# Notebook: a nanobody against a DJ-1/PfpI family protein

The target is a bacterial DJ-1/PfpI family protein, and the binder is a nanobody, numbered sequentially along the chain shown.

Target sequence: MRAGDFDAVFYPGGHGPLWDLAEDAQSIALIEKTFAAKKPPALVCHAPGVLRHAKAPGGEPLVKGRKVTGFTNSEEEGVQLTQVVPFLVEDMLKTNGGEYPKGADWAPFVLTDGALVTGQNPASSEPAAKAMLQLLG

Starting binder: QVQLQESGGGLVQPGGSLRLSCAASGDISDVLYGGWYRQSPGKQRELVATIDIDYNPFHVYSVKGRFTISRENAKNAWYLQMNSLKPEDTGVYYCHAIYYGGAHSWGQGTQVTVSS

Co-folded model of the target and the binder:
């Protein structure tokens, strides 16, 4: 399936993408195509981790200058996986130049930056999906 | 907050299986993460597996492929199927919940002993 075959994609989260999708060349290329098409995916929890190596056309990190959020360092510590995960989503987004606000741990927190929707944690999945649908409608 | 109660622990030989259950006293539809932690003798409590509100599981490396976490909101419970048990899996197993708004709940623990 190609990015141009869909109007919108939602990444619901989970820790798995940090190890596989963030490093997968096909996934990175797909992400870059969705942003170029102005149809970025909605990303919640750990799913913003898939942006780690994605680049804008000028070669800078794709998230640079964008309002983005994702699973916080304190939430990762709350599940005791700080020392297990290959990278911390909050740190990665900040290091790549994202404008990373966050809400309270385990409470819904959703950001919209143009068509890009991100959510902090699993409590944010439903509000993030609603925000994405409103942008389509 | 609901109260959590573990069951299913016991003594088992190496290579055997156990199924742990975490029963909640009430509705778990607001539990963001259900988890299993263990504490081996002389060690700190460590994560074994989690399952989030969207049913996405995660297992730590030492148990991946041998243990499976699952969740049944209709039964207000989550479970840990433990196969191919090793003596190193011996410890007290605690269930854990993180709720909307950040509250945490812990069970009292159930003993798992893997020994001849």
């Amino acid at each position: 399936m190609r990015a141009g075959d869909f109007d919108a994609v939602f990444y619901p989260g989970g820790h798995g993408p940090l190890w596989d999708l963030a490093e997968d060349a096909q996934s990175i290329a797909l992400i870059e195509k969705t942003f170029a098409a102005k149809k970025p995916p909605a990303l919640v929890c750990h799913a913003p981790g898939v942006l780690r190596h994605a680049k804008a056309p000028g070669g800078e990190p794709l998230v640079k200058g964008r309002k983005v959020t994702g699973f916080t360092n304190s939430e990762e510590e709350g599940v005791q996986l700080t020392q297990v995960v290959p990278f911390l989503v909050e740190d990665m987004l900040k290091t790549n130049g994202g404008e990373y606000p966050k809400g309270a741990d385990w409470a819904p927190f959703v950001l919209t930056d143009g068509a890009l929707v991100t959510g902090q944690n699993p409590a944010s999945s439903e509000p993030a999906a609603k925000a994405m649908l409103q942008l389509l409608g | 907050q609901v109260q959590l109660q573990e069951s299913g622990g016991g003594l088992v030989q190496p290579g055997g299986s156990l199924r742990l259950s975490c029963a909640a006293s009430g509705d778990i539809s607001d539990v963001l993460y259900g988890g299993w932690y263990r504490q081996s003798p002389g060690k700190q409590r460590e994560l074994v597996a989690t399952i989030d509100i969207d049913y996405n599981p995660f297992h730590v490396y030492s148990v991946k492929g041998r243990f499976t976490i699952s969740r049944e909101n209709a039964k207000n419970a989550w479970y840990l199927q433990m196969n191919s048990l090793k003596p190193e899996d011996t410890g007290v197993y605690y269930c854990h919940a993180i709720y909307y708004g950040g509250a945490h709940s812990w069970g009292q623990g159930t003993q798992v002993t893997v020994s001849s």

Every structure and outcome below was computed by a structural model, not measured, so each effect is a likely but unverified prediction.

## Round 1: L32F

L32, in the binder's CDR1, packed against the target's W106, P122 and A123. The replacement was L32->F, an aromatic ring for a branched aliphatic chain.

Applied to this binder, L32->F was predicted to be detrimental to binding the target, so the starting design remained the incumbent. The model did not settle on a reliable placement for F32. The larger, flatter ring may have suited this spot less well than leucine.

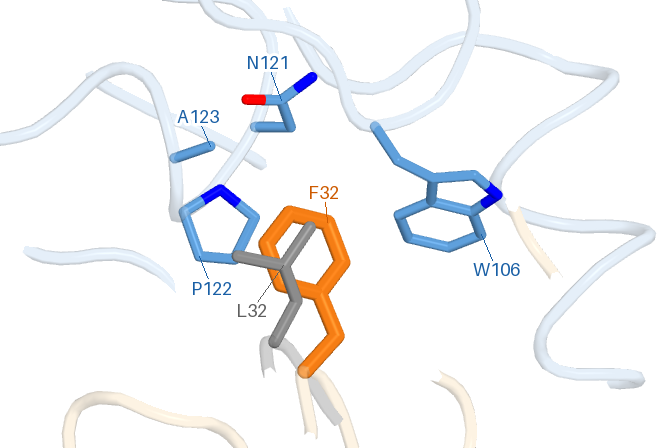
Close-up of L32F, with the old side chain in gray, the new one in orange and the target's W106, N121, P122 and A123 in blue. These views use one predicted model apiece and draw its polar contacts as dashes; a bond that most other predictions lack is treated as absent in the text.

## Round 2: Y33N

Y33, also in CDR1, lay against the target's F71, V79, W106 and P122. The replacement was Y33->N, which swapped a large aromatic side chain for a small polar one.

Carrying Y33->N, the binder was probably weaker than the incumbent, which stayed in place. N33's contacts could not be read with confidence. Asparagine has no ring to offer this largely hydrophobic group, a likely reason for the drop.

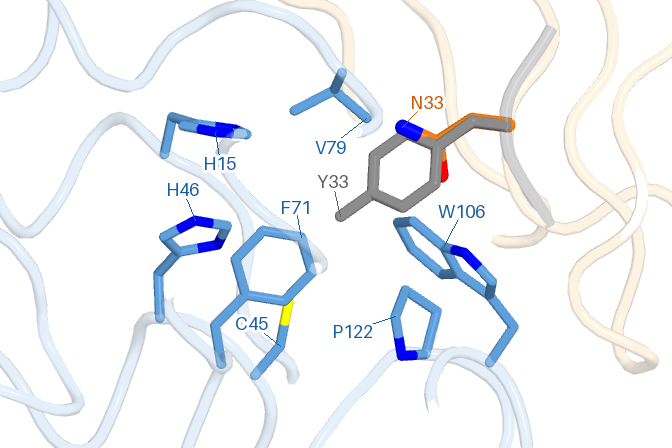
Close-up of Y33N, the variant laid onto the earlier design's pose, with the target's F71, V79, W106 and P122 among the residues drawn.

## Round 3: L32S and I98V

L32 touched the target's W106, P122 and A123, while I98, in CDR3, packed on W106. The replacements were L32->S and I98->V.

With both, the binder might well bind the target far less avidly, and the incumbent was kept. Neither new side chain had a dependable position. Serine is small and polar, a plausible liability among hydrophobic neighbors, but the pair was not separated.

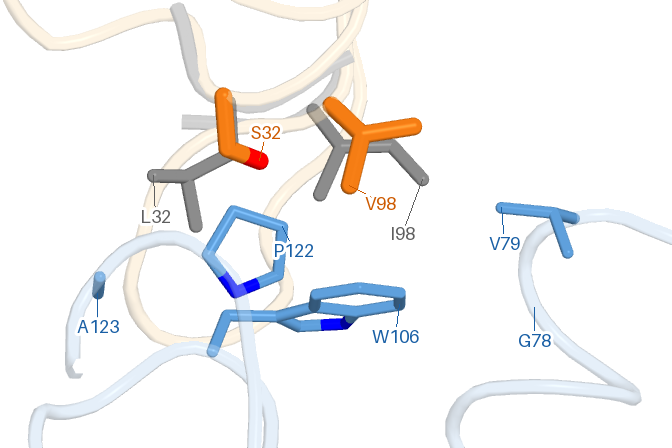
Close-up of L32S and I98V, the variant laid onto the earlier design's pose, with the target's G78, V79, W106, P122 and A123.

## Round 4: L32I and D54G

L32 held its contacts with the target's W106, P122 and A123, and D54, in CDR2, hydrogen-bonded to the target's S125. The replacements were L32->I and D54->G.

The double variant was likely to bind the target about as well as the incumbent, so neither edit was carried forward. I32 kept all three of leucine's contacts. G54 had no steady contact, and the backbone hydrogen bond between G101 and the target's W106 disappeared, while D52 gained packing on P122. Isoleucine's similar size and greasiness probably explain why position 32 was so little disturbed.

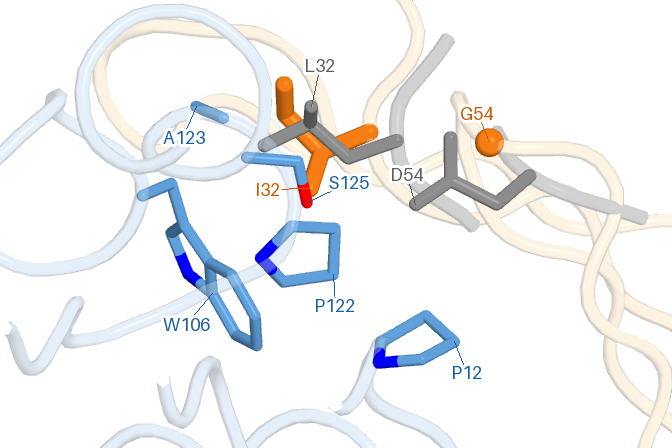
Close-up of L32I and D54G, with the target's P12, W106, P122, A123 and S125.

## Round 5: I98L, Y99R, Y100E and G102M

All four positions are in CDR3. I98 packed on the target's W106 and Y100 on its A123; Y99 and G102 made only marginal contact with W106. The replacements were I98->L, Y99->R, Y100->E and G102->M.

Modeling suggested that, upon these four replacements, the binder lost much of its affinity for the target. The incumbent stood. No trustworthy contacts emerged for the new residues. Two new charges in a mostly hydrophobic patch may have been costly, though the blame cannot be divided.

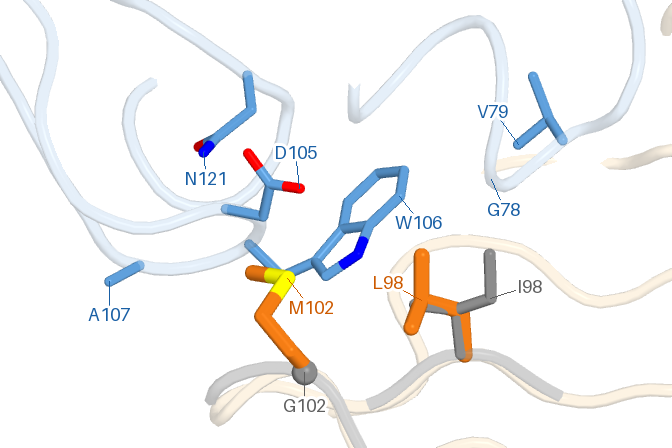
Close-up of I98L and G102M, the variant laid onto the earlier design's pose, with the target's V79, D105, W106 and A107 among the residues drawn.

## Round 6: L32M, D54H, F58L and I98W

L32 and I98 both met the target's W106, L32 also reaching P122 and A123. D54 hydrogen-bonded to S125, and F58, in CDR2, packed on the target's H15, W19 and L81. The replacements were L32->M, D54->H, F58->L and I98->W.

Together they might render the binder less potent than the incumbent at binding the target, and none was retained. The modeled interface was too uncertain to interpret. Losing F58's aromatic ring is one possible cause among four.

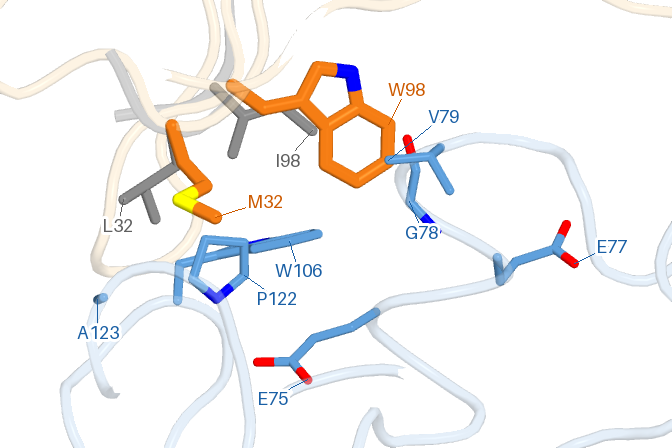
Close-up of L32M and I98W, the variant laid onto the earlier design's pose, with the target's G78, W106, P122 and A123 among the residues drawn.

## Round 7: D54G, I98F, Y99R and G101D

D54 bonded to the target's S125. I98 packed on W106, Y99 grazed it, and G101 shared a backbone-to-backbone hydrogen bond with it. The replacements were D54->G, I98->F, Y99->R and G101->D.

Applied to this binder, the set was predicted to be detrimental to binding the target, leaving the incumbent unchanged. The new contacts were unresolved. Charges introduced at 99 and 101, beside a hydrophobic tryptophan, may have contributed.

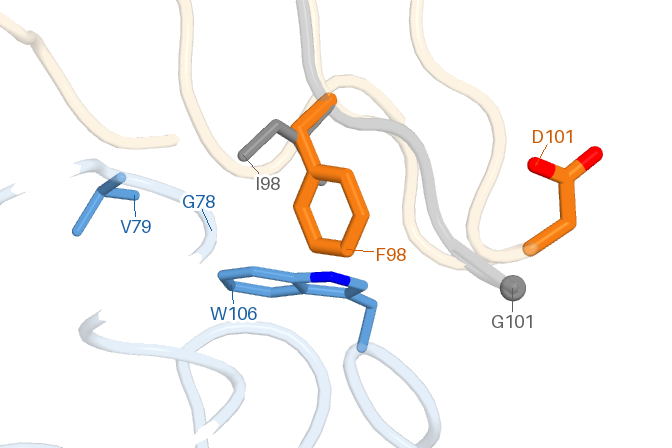
Close-up of I98F and G101D, the variant laid onto the earlier design's pose, with the target's G78, V79 and W106.

## Round 8: L32P, F58M, G102N and H104Y

L32 packed on the target's W106, P122 and A123, and F58 on its H15, W19 and L81. G102 skimmed W106, and H104, in CDR3, lightly met G78 and W106. The replacements were L32->P, F58->M, G102->N and H104->Y.

Carrying all four, the binder was probably weaker than the incumbent, which held its place. The model gave no firm account of the new contacts, so there is no telling which replacement mattered.

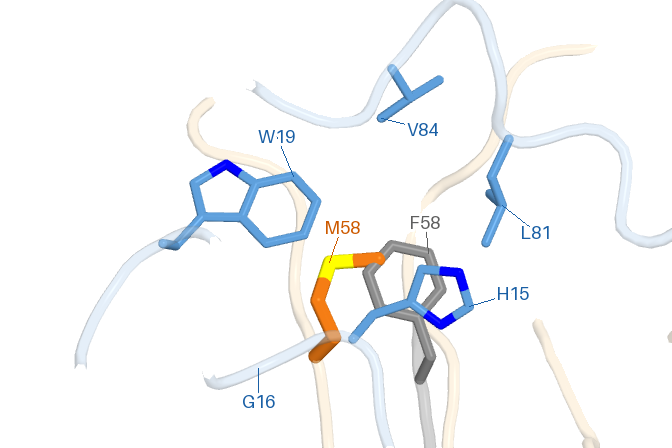
Close-up of F58M, with the target's H15, G16, W19, L81 and V84.

## Round 9: Y100M and H104R

Y100 packed on the target's A123, and H104 had slight contact with G78 and W106. The replacements were Y100->M and H104->R.

With both, the binder might well bind the target more avidly, and the double variant became the incumbent. M100 still packed on A123, while R104 hydrogen-bonded to the backbone of the target's G78 and packed on that residue. Arginine's longer, charged side chain probably helped it make this bond, although the two edits were not tested apart.

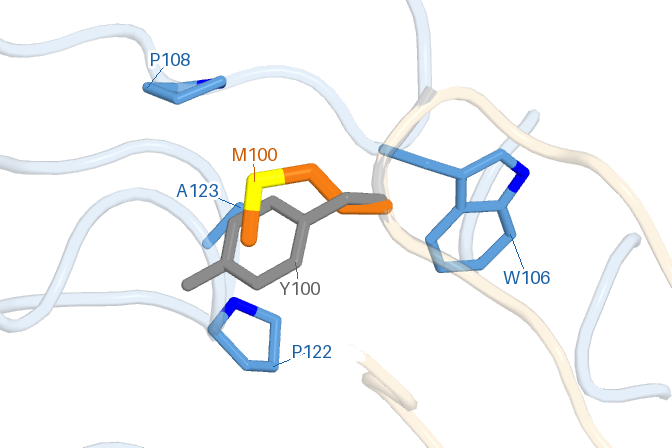
Close-up of Y100M, with the target's W106, P108, P122 and A123.

## Round 10: L32I, D54F, M100Y and R104K

L32 packed on the target's W106, P122 and A123, D54 bonded to S125, M100 rested on A123, and R104 held G78. The replacements were L32->I, D54->F, M100->Y and R104->K.

This variant was likely to bind the target far less avidly than the incumbent, which was retained. Its contacts were not confidently placed. Lysine keeps arginine's positive charge, so charge alone may not be enough at 104, but three other changes cloud that reading.

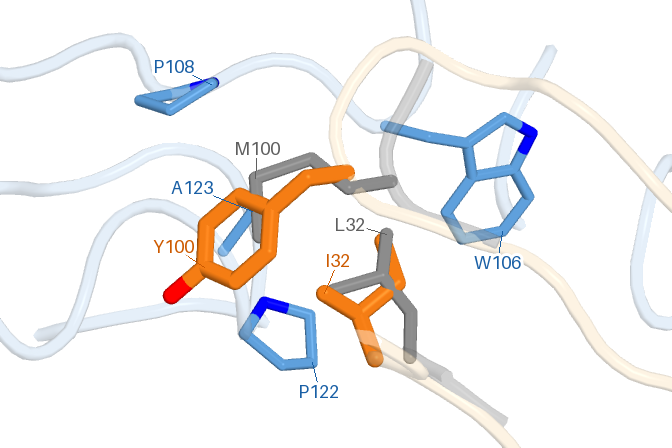
Close-up of L32I and M100Y, with the target's W106, P108, P122 and A123.

## Round 11: L32Y, D54Q, M100F and R104W

The same four binder positions changed, with the same starting contacts: L32 on the target's W106, P122 and A123, D54 to S125, M100 on A123, and R104 to G78. The replacements were L32->Y, D54->Q, M100->F and R104->W.

Modeling suggested that, upon these replacements, the binder lost much of its affinity for the target; the incumbent was unchanged. No new contact could be trusted. Three added aromatic rings may simply have been too bulky together.

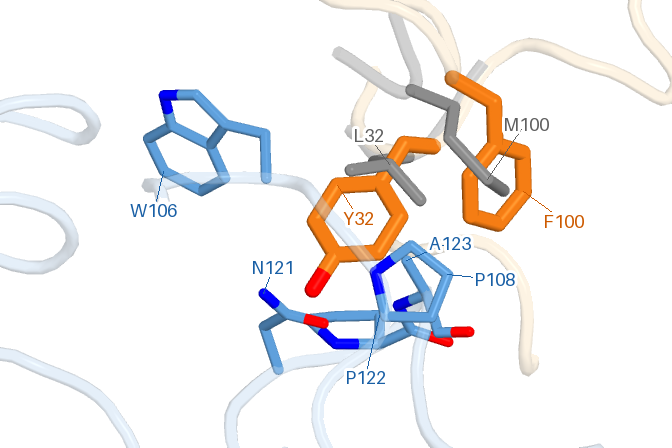
Close-up of L32Y and M100F, the variant laid onto the earlier design's pose, with the target's W106, P108, P122 and A123 among the residues drawn.

## Round 12: I98L

I98 packed on the target's W106. The replacement, I98->L, exchanged one aliphatic side chain for another of the same size.

I98->L might render the binder more potent than the incumbent at binding the target, and it was carried forward. L98 still packed on W106, while Y37, in the framework, lost its packing on the target's Q80. These contacts do not explain the gain.

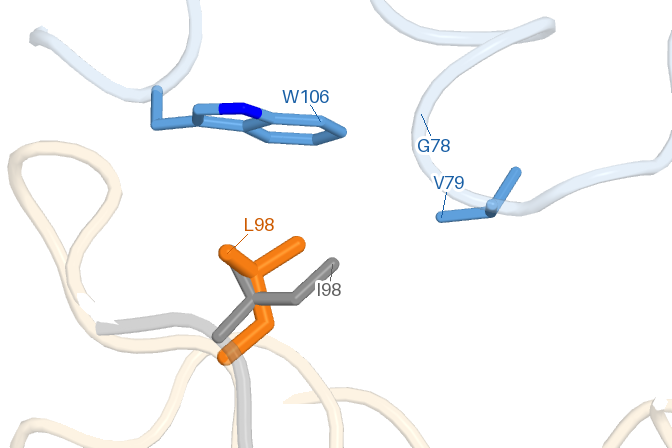
Close-up of I98L, with the target's G78, V79 and W106.

## Round 13: D54G, N56S, M100K and R104K

D54 bonded to the target's S125. N56, in CDR2, hydrogen-bonded to the backbone of G13 and packed on G14. M100 packed on A123, and R104 bonded to G78's backbone. The replacements were D54->G, N56->S, M100->K and R104->K.

Applied to this binder, the set was predicted to be strongly detrimental to binding the target, and the incumbent remained. G54 had no steady contact; S56, K100 and K104 kept only faint ones. The broad loss of contacts, hydrogen bonds included, fits the result.

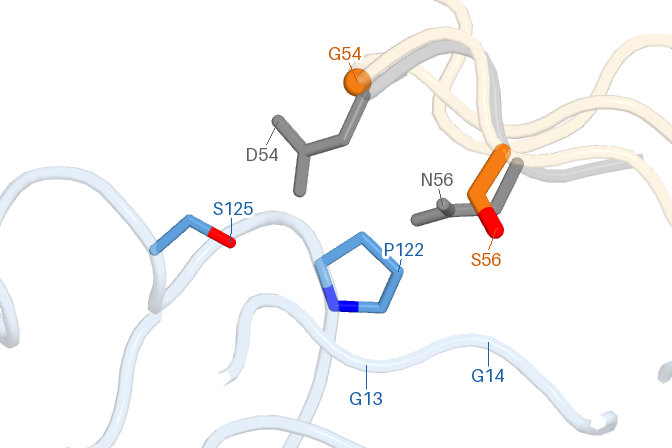
Close-up of D54G and N56S, with the target's G13, G14, P122 and S125.

## Round 14: I53N, F58L, G101D and G102D

I53, in CDR2, packed on the target's P122, and F58 on its H15, W19 and L81. G101 shared a backbone hydrogen bond with W106, which G102 just brushed. The replacements were I53->N, F58->L, G101->D and G102->D.

Carrying these, the binder was probably far weaker than the incumbent, which was kept. The predicted contacts were unreliable. Two acidic side chains near a hydrophobic tryptophan may have hurt, alongside the CDR2 changes.

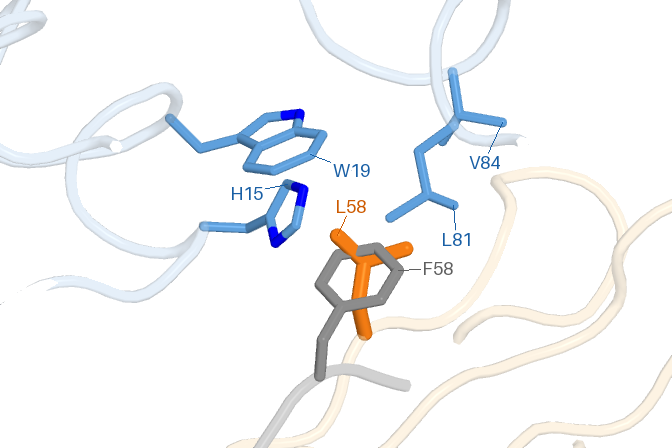
Close-up of F58L, with the target's H15, W19, L81 and V84.

## Round 15: Y33F, I53W, D54Q and N56H

Y33 packed on the target's F71, V79, W106 and P122, I53 on P122, D54 bonded to S125, and N56 engaged G13 and G14. The replacements were Y33->F, I53->W, D54->Q and N56->H.

With all four, the binder might well bind the target far less avidly, so the incumbent continued. No contact was assigned with assurance. The four effects cannot be untangled, and the loss cannot be pinned on Y33's missing hydroxyl.

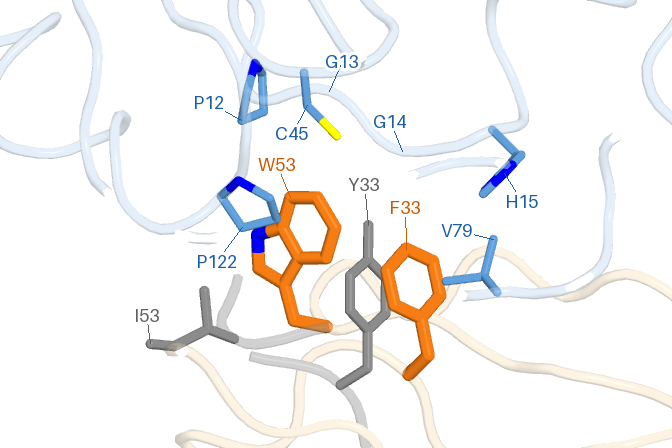
Close-up of Y33F and I53W, with the target's P12, G13, G14, V79 and P122 among the residues drawn.

## Round 16: R104H

R104 hydrogen-bonded to the backbone of the target's G78. The replacement, R104->H, restored the residue found in the starting binder.

The R104->H variant was likely to bind the target far less avidly than the incumbent, which kept its arginine. H104 had no steady contact, and the whole pose shifted. Histidine's shorter, usually uncharged side chain is a likely reason, and this time no other edit confuses the picture.

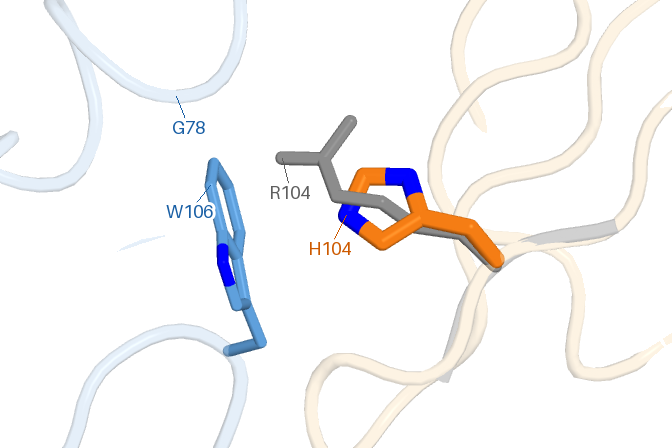
Close-up of R104H, with the target's G78 and W106.

## Round 17: Y33K and F58L

Y33 packed on the target's F71, V79, W106 and P122, and F58 on its H15, W19 and L81. The replacements were Y33->K and F58->L.

Modeling suggested that, upon both, the binder lost much of its affinity for the target, and the incumbent survived. The new residues could not be placed securely. Both aromatic rings were gone, and a charge now faced hydrophobic neighbors, which may account for the loss.

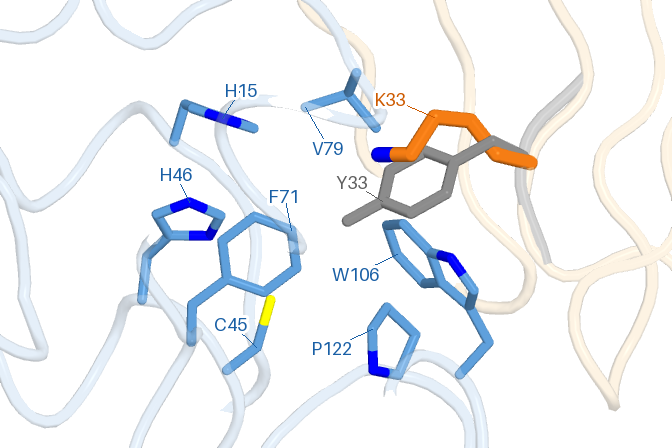
Close-up of Y33K, the variant laid onto the earlier design's pose, with the target's F71, V79, W106 and P122 among the residues drawn.

## Round 18: L32V, N56L, L98I and G101Y

L32 packed on the target's W106, P122 and A123, N56 engaged G13 and G14, L98 packed on W106, and G101 shared its backbone hydrogen bond with W106. The replacements were L32->V, N56->L, L98->I and G101->Y.

Together they might render the binder more potent than the incumbent at binding the target, and all four were adopted. V32 kept only P122, and L56 traded its hydrogen bond for packing on P12 and G13. I98 stayed on W106. Y101 preserved the backbone bond and added packing on A107 and P108; M100 also reached P108, and Y37 regained Q80. The added hydrophobic contact probably helped, though no single edit can claim the gain.

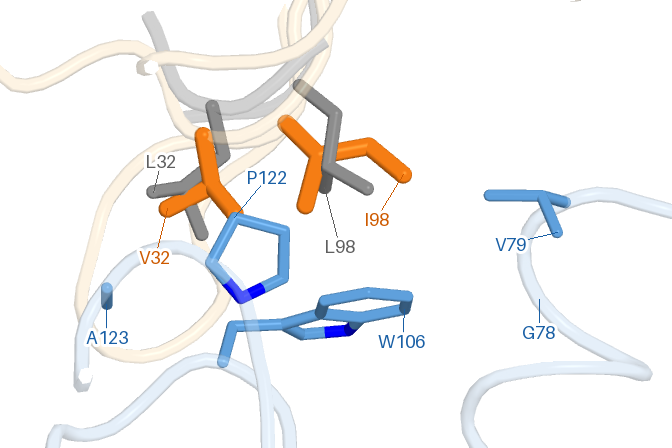
Close-up of L32V and L98I, with the target's G78, V79, W106, P122 and A123.

## The final design

The last incumbent was the best overall, predicted to bind far better than the starting binder. It differs from it by L32->V, N56->L, Y100->M, G101->Y and H104->R; position 98 is isoleucine again.

Final binder: QVQLQESGGGLVQPGGSLRLSCAASGDISDVVYGGWYRQSPGKQRELVATIDIDYLPFHVYSVKGRFTISRENAKNAWYLQMNSLKPEDTGVYYCHAIYMYGARSWGQGTQVTVSS

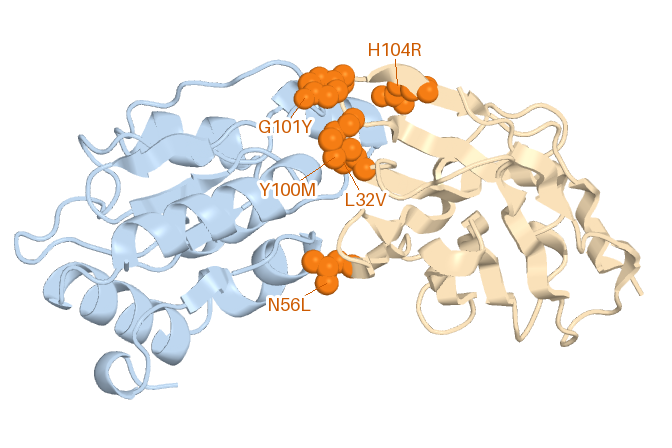
The whole final complex, with the target in pale blue, the binder in pale orange and the side chains that differ from the start as orange spheres.

## What this target wants from a binder

The predictions favor a mostly hydrophobic surface around the target's W106 and P122, secured by a few polar contacts. At 33, they favor tyrosine: asparagine alone was worse, and the phenylalanine and lysine variants fared badly in combinations. At 32, a compact aliphatic residue looks suitable, whereas phenylalanine alone was unfavorable. Position 98 accepts leucine or isoleucine against W106.

Arginine at 104 has the clearest support, since histidine alone was far worse; lysine failed only in company. Methionine at 100 and tyrosine at 101 belong to improved combinations, so their separate worth is unknown. Aspartate at 101 appeared only in weakened sets.

In CDR2, keeping F58 over H15, W19 and L81 is the cautious choice, as every set that replaced it did worse, though it was never tested alone. I53 is likewise best left on P122. Leucine at 56 shows that the original hydrogen bond there is not indispensable. D54's bond to S125 may be useful but is not proven essential, because a variant lacking it held level. Above all, the predictions advise against placing charged or small polar side chains in the hydrophobic patch, and against assigning credit or blame within a group of edits.